The target was the LarC family nickel insertion protein from Eubacteriales.

Target sequence: MKKLYINCQSGVSGDMMLGAMLNLGVPEEYLTENLSHLKLDEFQLAVKRKETGGVVATDVDVVLNQPSDLTTAPYSGNYRNYGQIKKIIAGSNLSNNAKALSRRIFDIKAKAEAKVHRVSEDEVQFHEAGAVDSIVDIVGIAICCDYLDAGEIIAKEVPTGFGTVQCACGELPVPAPAVRQILSDEQIPHYRSDIHQEVLTPTGASILAGLTDTFGWDEIREDILSRGYGTGKRDTGLAPLELILVEAKES

Starting minibinder sequence: MTKEEMRERIKEITREVAEIRRAIQKLIKSIDPDDEKVLELLEELDETYLEMRRFLNKLYNMLK

This is the structural model for those sequences.
């Protein structure tokens, strides 16, 4: 039985996790082929390897096929609400597991955002590139998890940074209100790290809450099969996200 | 029983719940996509075990 360990001490975002999954050994063509089942023609993946912190990590960007028009009001741009995202996932030819895990992660995020903004879950608006970044990150991670088929997923305690975060509504404190809501709703073990920036995004928190079976580990005693390293879009100076795939010893 | 002993037993239960959740996910993977009612029930069952994880984590955190 395979287990997946998540070393999230430097934080987590959607793109970091997706990059780490590819770096771990999930084939890029498997990911892109499965993502094509969404029938979204708005994006391409740009996958790059970067040396950081003494390792080669993977950086995944969602590149829009047409740039947003910045001359219009940015807060009235092209959005998808969660009701629309659910229809995209449900109508796709993705595997049953990829759909179910995608729905779980999105439900966690949408539930928290709905509470913060005092709207229904279906009305939660996703502002990032017509929600394409969120869709690709969450669905892509679900596809990768279905590929890996790990019997157990174990994460370290989740760090929160401090400082401020930029959003469509201006600056918000770290952790963002949605992150605090996710950690509370899902009862995720967490701690405040001494990191002066956003280390855990709402998407990152939702992914950890949706994927992880148990929180807390000290030492890996199993045989290590592979390691994967992922970086995000921001140059934080922090170590990459690390995934460790192991073979569990059955007795 | 000490708080530490209770926390260890909660960890054991959490692992057992995780095993059941993974077994349900394997069933979801194996079911014909056209069996929509069966898939819906399996997903509701999986969500029930996720709710158990939330309570187990809460109990663990309260016993620190």
């Amino acid at each position: 039985m395979k287990k997946l360990y998540i070393n999230c001490q430097s934080g987590v975002s959607g793109d970091m996790m997706l990059g780490a999954m590819l770096n771990l050994g999930v084939p890029e063509e498997y990911l892109t082929e499965n993502l094509s089942h969404l029938k979204l023609d708005e994006f391409q993946l740009a996958v790059k390897r970067k040396e950081t912190g003494g390792v080669v990590a993977t950086d995944v960007d969602v590149v829009l096929n047409q740039p947003s028009d910045l001359t219009t009001a940015p807060y009235s741009g092209n959005y998808r609400n969660y009701g629309q995202i659910k229809k995209i996932i449900a109508g796709s030819n993705l595997s049953n597991n990829a759909k179910a895990l995608s729905r779980r992660i999105f439900d966690i995020k949408a539930k928290a955002e709905a509470k913060v903004h005092r709207v229904s879950e279906d009305e939660v608006q996703f502002h990032e590139a017509g929600a394409v970044d969120s869709i690709v990150d969450i669905v892509g991670i679900a596809i990768c998890c279905d590929y890996l088929d790990a019997g157990e997923i174990i994460a370290k305690e989740v760090p929160t940074g401090f400082g401020t975060v930029q959003c469509a509504c201006g600056e918000l404190p770290v952790p963002a209100p949605a992150v605090r809501q996710i950690l509370s709703d899902e009862q995720i073990p967490h701690y405040r790290s001494d990191i002066h920036q956003e280390v855990l995004t709402p998407t990152g928190a939702s992914i950890l809450a949706g994927l992880t079976d148990t929180f807390g580990w000290d030492e890996i005693r199993e045989d290590i099969l592979s390691r994967g390293y992922g970086t995000g879009k921001r140059d934080t100076g922090l170590a990459p996200l690390e995934l460790i795939l192991v073979e569990a010893k059955e007795s | 029983m000490t708080k530490e002993e209770m926390r260890e037993r909660i960890k054991e239960i959490t692992r057992e719940v995780a095993e059941i959740r993974r077994a349900i996910q394997k069933l979801i993977k194996s079911i014909d996509p056209d069996d929509e009612k069966v898939l819906e029930l399996l997903e509701e069952l999986d969500e029930t075990y996720l709710e158990m994880r939330r309570f187990l984590n809460k109990l663990y955190n309260m016993l620190k």

All structures and outcomes described here were predicted rather than measured, and may not reflect real binding.

## Round 1: Lys29 to Gly

When the binder took on Lys29 to Gly, the result was an improvement in predicted binding. In the binder's first helix, the lysine had rested against the target's Asn97 and formed a salt bridge with its Asp146, while hydrogen bonding to that residue's backbone. Glycine gave these up and only grazed the target's Asn96 and Asn97, so the contacts did not explain the gain. The variant became the working design.

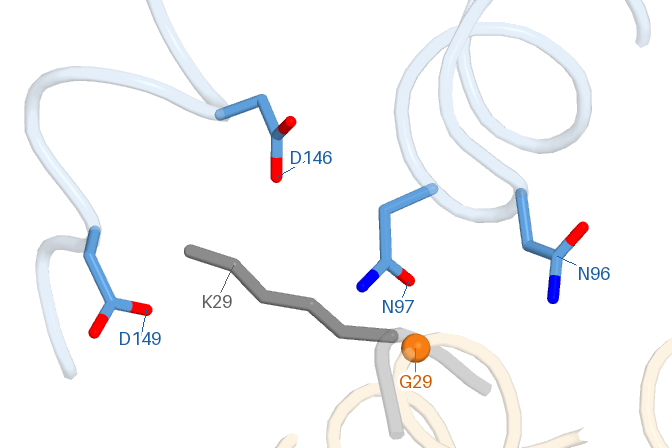
Lys29 to Gly, with the old side chain in gray, the new residue in orange and the target's Asn96, Asn97, Asp146 and Asp149 in blue. Only one of the repeated predictions is pictured each time, with dashes for its possible hydrogen bonds; the text follows the consensus of the predictions, so the two can differ.

## Round 2: Ile20 to Val

After Ile20 to Val, the modelled complex remained about as stable as before. The change shortened a hydrophobic side chain in the first helix, but neither residue made lasting contact with the target. Isoleucine was retained.

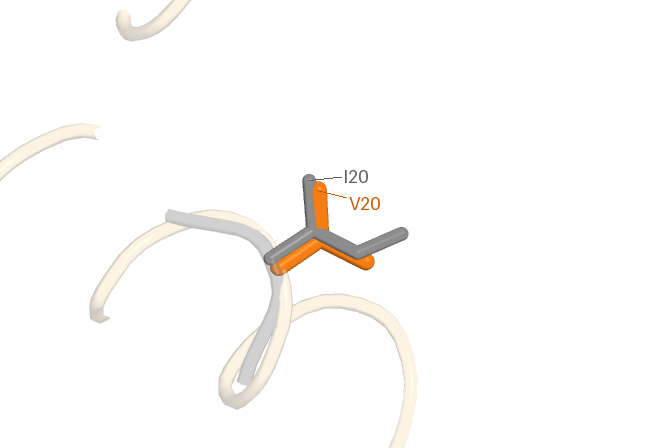
Ile20 to Val, with no target residue near enough to be shown.

## Round 3: Asn57 to Asp

With Asn57 to Asp, the binder was predicted to hold the target far less tightly. The asparagine, in the second helix, had lain against the target's Gln187 and hydrogen bonded to its backbone. Aspartate merely brushed Gln187 and Phe215, and the binder's Arg53 lost its salt bridge to the target's Glu186 and its bond to the backbone of Ala209.

Aspartate lacks the hydrogen bond donor of an amide, and its negative charge was probably unwelcome near Glu186. The change was discarded.

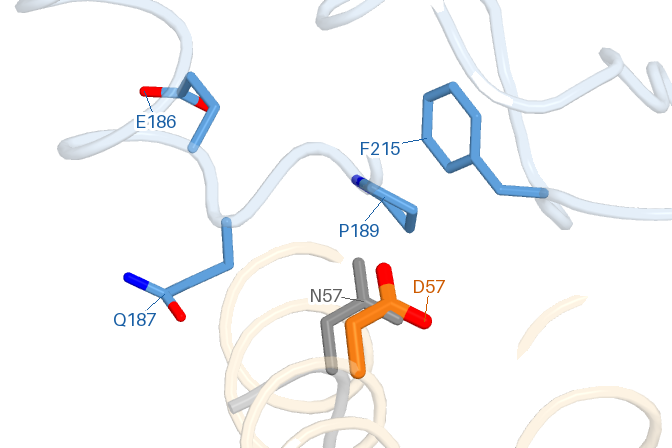
Asn57 to Asp beside the target's Glu186, Gln187, Pro189 and Phe215.

## Round 4: Ser30 to Ala

Ser30 to Ala, applied to the working design, yielded a binder of similar predicted affinity. Neither residue engaged the target steadily from this position at the end of the first helix, and serine stayed.

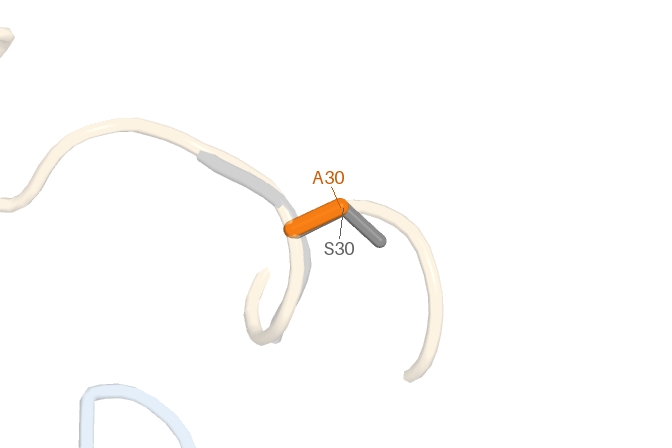
Ser30 to Ala, with no target residue within drawing range.

## Round 5: Ile28 to Glu

Introducing Ile28 to Glu resulted in essentially no change in computed binding. Isoleucine, late in the first helix, had packed against the target's Asn96 and bonded to it through its own backbone, whereas glutamate found no stable partner.

The binder's Gln25, Ile31 and Glu43 also lost contacts, but its Lys11, Arg15 and Tyr49 gained others with the target's Gly216, Glu152 and Asp213, respectively. These shifts may have offset one another. The change was not kept.

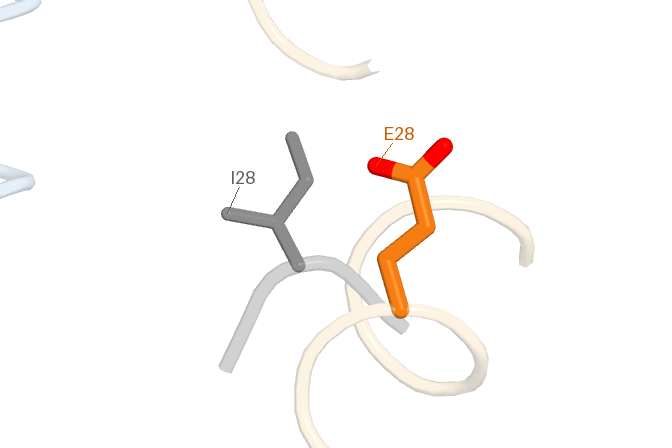
Ile28 to Glu, with the old binder overlaid on the new pose and no target residue close enough to draw.

## Round 6: Arg54 to Gln

Owing to Arg54 to Gln, the predicted complex weakened. From the second helix, arginine had both leaned on the target's Glu186 and formed a salt bridge with it. Glutamine preserved the packing but offered a hydrogen bond in place of the charge pair, and the binder's Asn57 stopped packing against the target's Gln187. A neutral amide seemed a poorer partner for this carboxylate, and arginine remained.

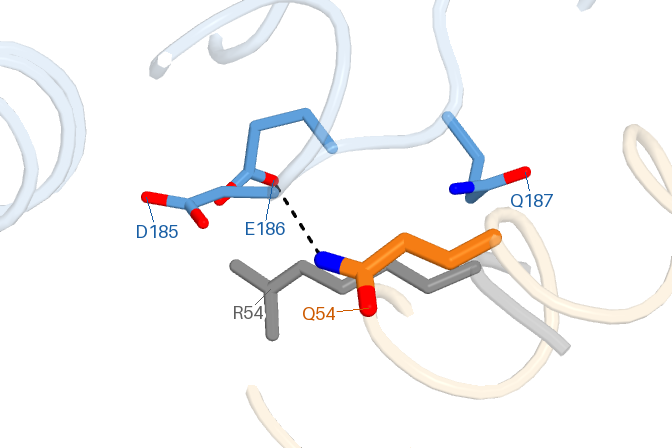
Arg54 to Gln near the target's Asp185, Glu186 and Gln187.

## Round 7: Asn57 to Gln

With Asn57 to Gln, the binder was predicted to grip the target more tightly. Glutamine gave up the hydrogen bond to the backbone of the target's Gln187, but lay against both Gln187 and Pro189. Its extra methylene group plausibly let it cover more of this loop while remaining uncharged.

The binder's Arg53 also exchanged its salt bridge with the target's Glu186 for a bond to that residue's backbone, suggesting that loss of this bridge was not the whole explanation in round 3. Gln57 joined Gly29 in the working design.

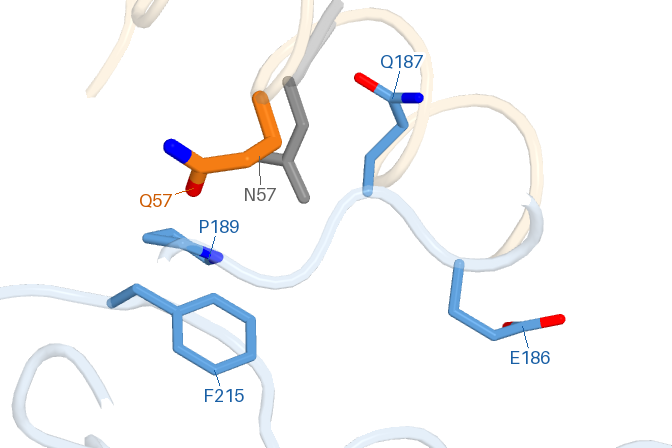
Asn57 to Gln, shown with Glu186, Gln187, Pro189 and Phe215 of the target.

## Round 8: Glu43 to Val

Glu43 to Val yielded a binder that was computed to be roughly equivalent to the working design. This second-helix glutamate had touched the target's Ala100 and paired with its Arg103. Valine scarcely reached Ala100, but a new salt bridge between the binder's Glu47 and the target's Arg104 may have compensated. The working design kept Glu43.

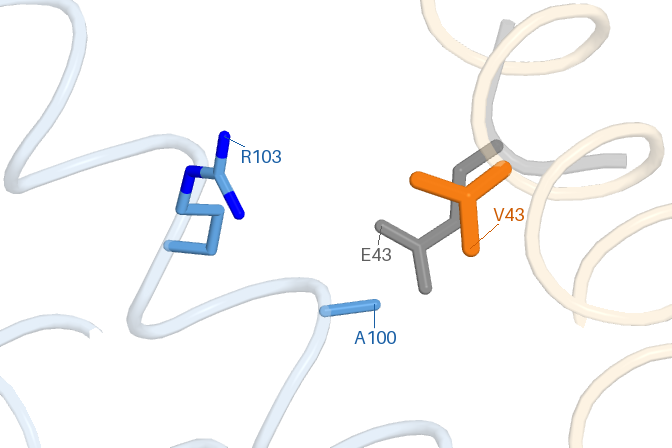
Glu43 to Val opposite the target's Ala100 and Arg103.

## Round 9: Asn61 to Lys

When the binder took on Asn61 to Lys, predicted binding hardly changed. Near the end of the second helix, asparagine had only skimmed the target's Gln187, and lysine made no persistent contact, so little was exchanged. The change was set aside.

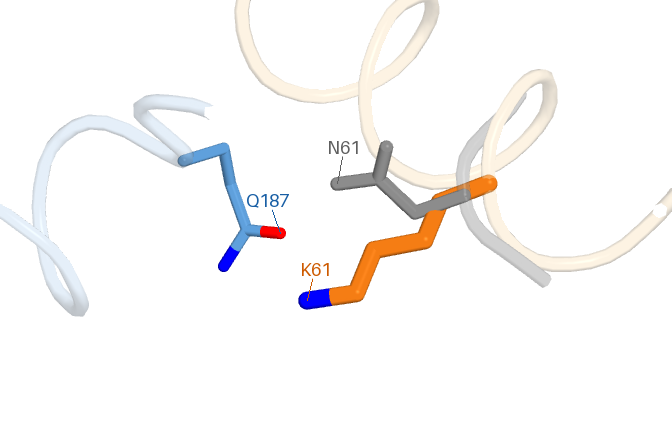
Asn61 to Lys near the target's Gln187.

## Round 10: Arg22 to Leu

Owing to Arg22 to Leu, the modelled complex weakened greatly. Arginine had reached from the first helix to hydrogen bond with the target's backbone at Ala150 and Gly151, pack against Gly151 and form a salt bridge with Asp213. Leucine retained only the packing, and the binder's Glu43 lost its hold on the target's Ala100 and Arg103.

New polar contacts from the binder's Arg21, Tyr49 and Arg53 did not make up the difference. Leucine probably suffered because it surrendered polar bonds without reaching more of the target in return. It was not adopted.

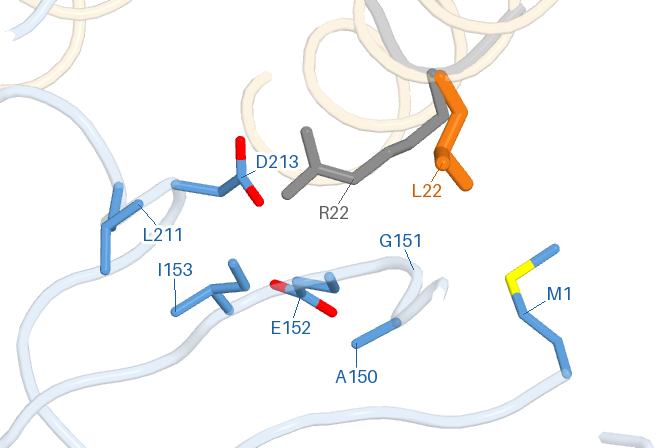
Arg22 to Leu among target residues including Ala150, Gly151 and Asp213.

## Round 11: Asp46 to Tyr

With Asp46 to Tyr, the binder was expected to bind less tightly. The aspartate, in the second helix, had formed a salt bridge with the target's Arg104, whereas tyrosine lay against that arginine and hydrogen bonded to it.

Among other shifts, the binder's Arg22 lost its salt bridge to the target's Asp213, while the binder's Tyr49 gained a hydrogen bond there. Contact with Arg104 alone may have been too little to repay the lost charge pairing. Aspartate was retained.

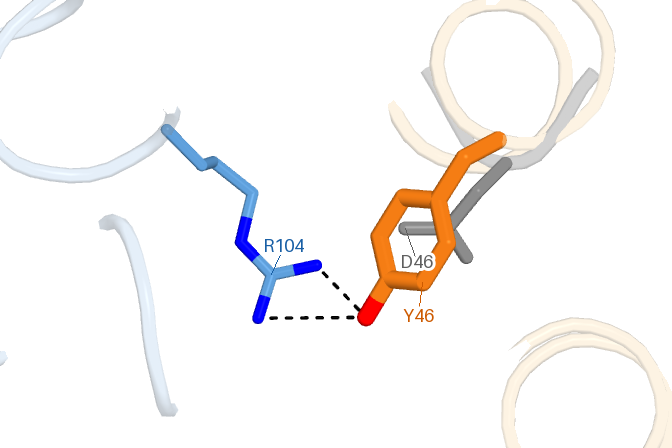
Asp46 to Tyr beside the target's Arg104.

## Round 12: Asp46 to Trp

Asp46 to Trp, applied to the same working design, yielded about equal predicted affinity. The salt bridge to the target's Arg104 disappeared again, as did that between the binder's Arg22 and the target's Asp213. Tryptophan, however, spread across Ala100, Leu101 and Arg104 of the target, and the binder's Glu43 took up a salt bridge with Arg104.

Broader packing and a substitute charge partner could explain why it fared better than tyrosine. Offering no clear gain, it was not carried forward.

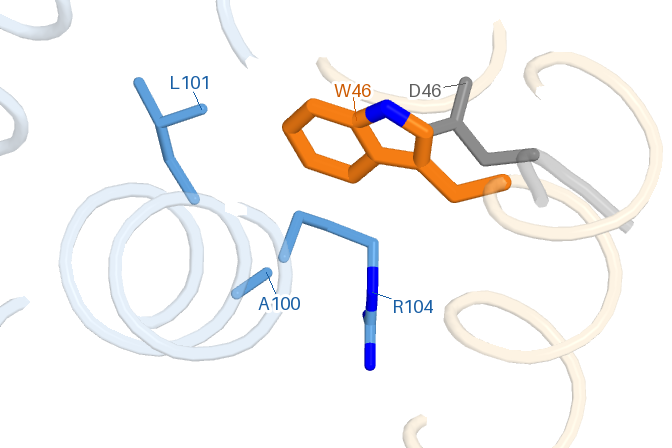
Asp46 to Trp with the target's Ala100, Leu101 and Arg104.

## Round 13: Lys11 to Arg

Introducing Lys11 to Arg left computed binding much as it was. The first-helix lysine had made only glancing contact with the target's Phe215 and Gly216, whereas arginine hydrogen bonded to their backbone. Any benefit may have been cancelled as the binder's Arg53 lost its bond to the backbone of the target's Glu186. Lysine stayed.

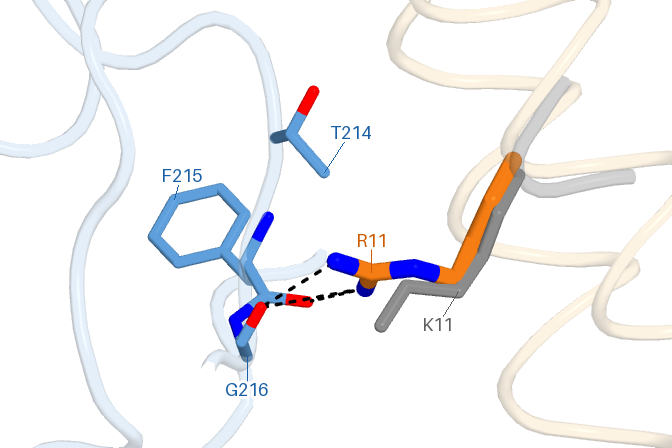
Lys11 to Arg alongside the target's Thr214, Phe215 and Gly216.

## Round 14: Arg22 to Tyr

Owing to Arg22 to Tyr, the predicted complex strengthened. Tyrosine relinquished arginine's bonds to the target backbone and its salt bridge with Asp213, but settled across the target's Met1, Asp149, Ala150 and Gly151 and hydrogen bonded to Asp149. The binder's Lys26 also formed a salt bridge with that aspartate.

The binder's Arg21 and Tyr49 gained bonds to the target's Gly151 and Asp213, respectively, but they had done so with leucine too. The likelier advantage was therefore a broad ring with a polar tip, together with the new contacts to Asp149. Tyr22 entered the working design.

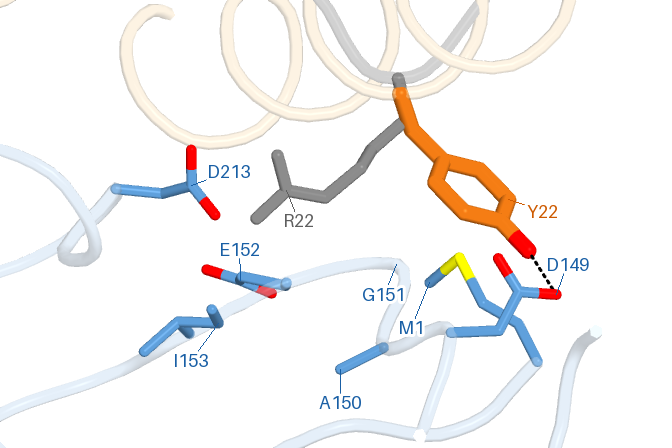
Arg22 to Tyr among target residues including Met1, Asp149, Ala150, Gly151 and Asp213.

## Round 15: Gln25 to Arg

With Gln25 to Arg, the binder was predicted to bind about as tightly as before. This first-helix position kept its main-chain bond to the target's Asn97, and arginine added a bond to the backbone of Ala150. The recently gained bonds from the binder's Arg21 and Tyr49 were lost amid other rearrangements, perhaps evening the balance. Glutamine was kept.

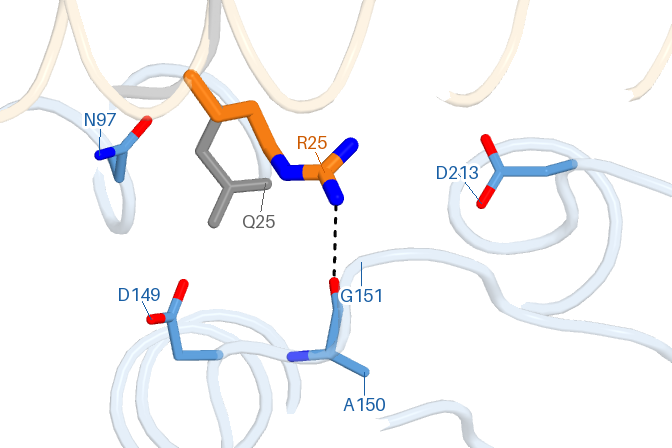
Gln25 to Arg near the target's Asn97, Asp149, Ala150, Gly151 and Asp213.

## Round 16: Ile31 to Val

Ile31 to Val yielded a binder on a par with the working design in modelled affinity. This residue, in the loop between the binder's helices, bonded to the target's Asn96 through its main chain, which valine did as well. The change was not taken up.

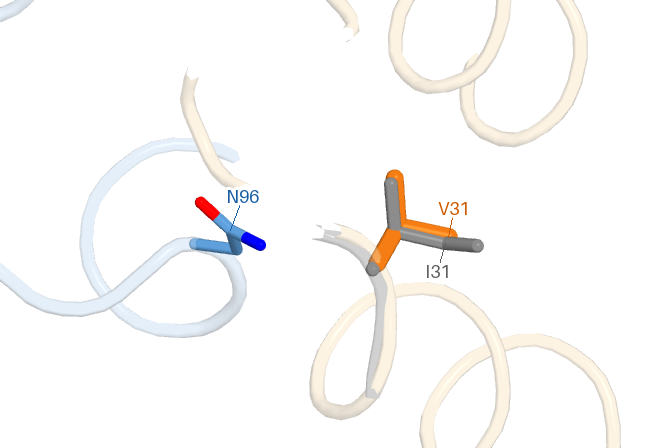
Ile31 to Val beside the target's Asn96.

## Round 17: Ala23 to Glu

When the binder took on Ala23 to Glu, there was no appreciable change in predicted binding. Neither residue maintained contact with the target from this first-helix site. The salt bridge between the binder's Lys26 and the target's Asp149 disappeared, suggesting that it was dispensable. Alanine remained.

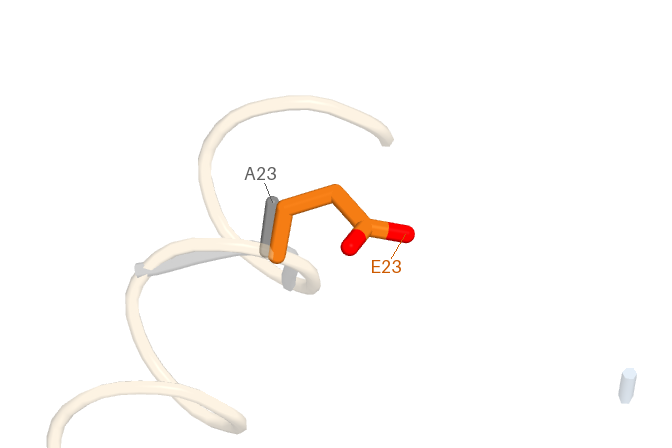
Ala23 to Glu, with no target residue close enough to appear.

## Round 18: Leu39 to Ser

After Leu39 to Ser, the computed complex stayed about as strong as before. Leucine, early in the second helix, had rested on the target's Asn96, which the smaller serine hardly reached. The binder's Gln25 and Ile28 lost their main-chain bonds to the target, but its Pro33 gained one to Asn96 and its Arg15 met the target's Glu152, possibly in compensation. The change was not retained.

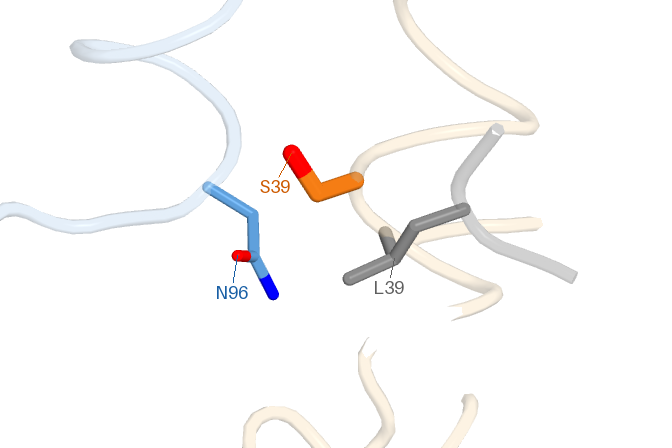
Leu39 to Ser next to the target's Asn96.

## The final design and what the predictions favored

The best design combined Lys29 to Gly, Asn57 to Gln and Arg22 to Tyr. Its interface was modelled with confidence, and it was predicted to bind far better than the starting design.

Final sequence: MTKEEMRERIKEITREVAEIRYAIQKLIGSIDPDDEKVLELLEELDETYLEMRRFLQKLYNMLK

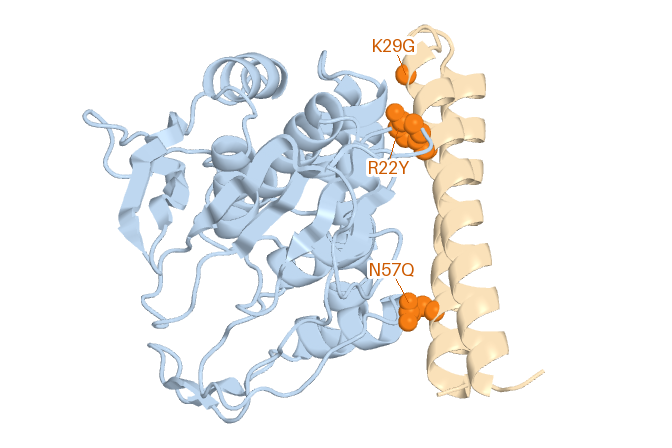
The whole final complex, with the target in pale blue, the binder in pale orange and the side chains that differ from the start as orange spheres.

The predictions were most sensitive at binder positions 22 and 57. At 22 they favored tyrosine, whose ring and hydroxyl could engage the target's loop from Asp149 to Gly151, over arginine, and strongly disfavored leucine. At 57 they favored a neutral amide long enough to reach the target's Pro189 as well as Gln187, and strongly disfavored aspartate.

Complementary charges appeared to support the second helix, with Arg54 facing the target's Glu186 and Asp46 facing its Arg104. Glutamine at 54 and tyrosine at 46 were substitutions to avoid, although tryptophan at 46 was tolerated. Glycine was preferred to lysine at 29, for reasons the contacts left open. The binder's Arg21, Tyr49 and Arg53 converged on the target's Asp213, but were never varied.

Positions off the interface tolerated the changes tried, as did 25, 28, 31 and 39 around the target's Asn96 and Asn97, and added hydrogen bonds did not by themselves ensure a gain. Overall, the predictions favored side chains that lay broadly across the target's loops while retaining a polar group, with opposite charges placed against its Glu186 and Arg104.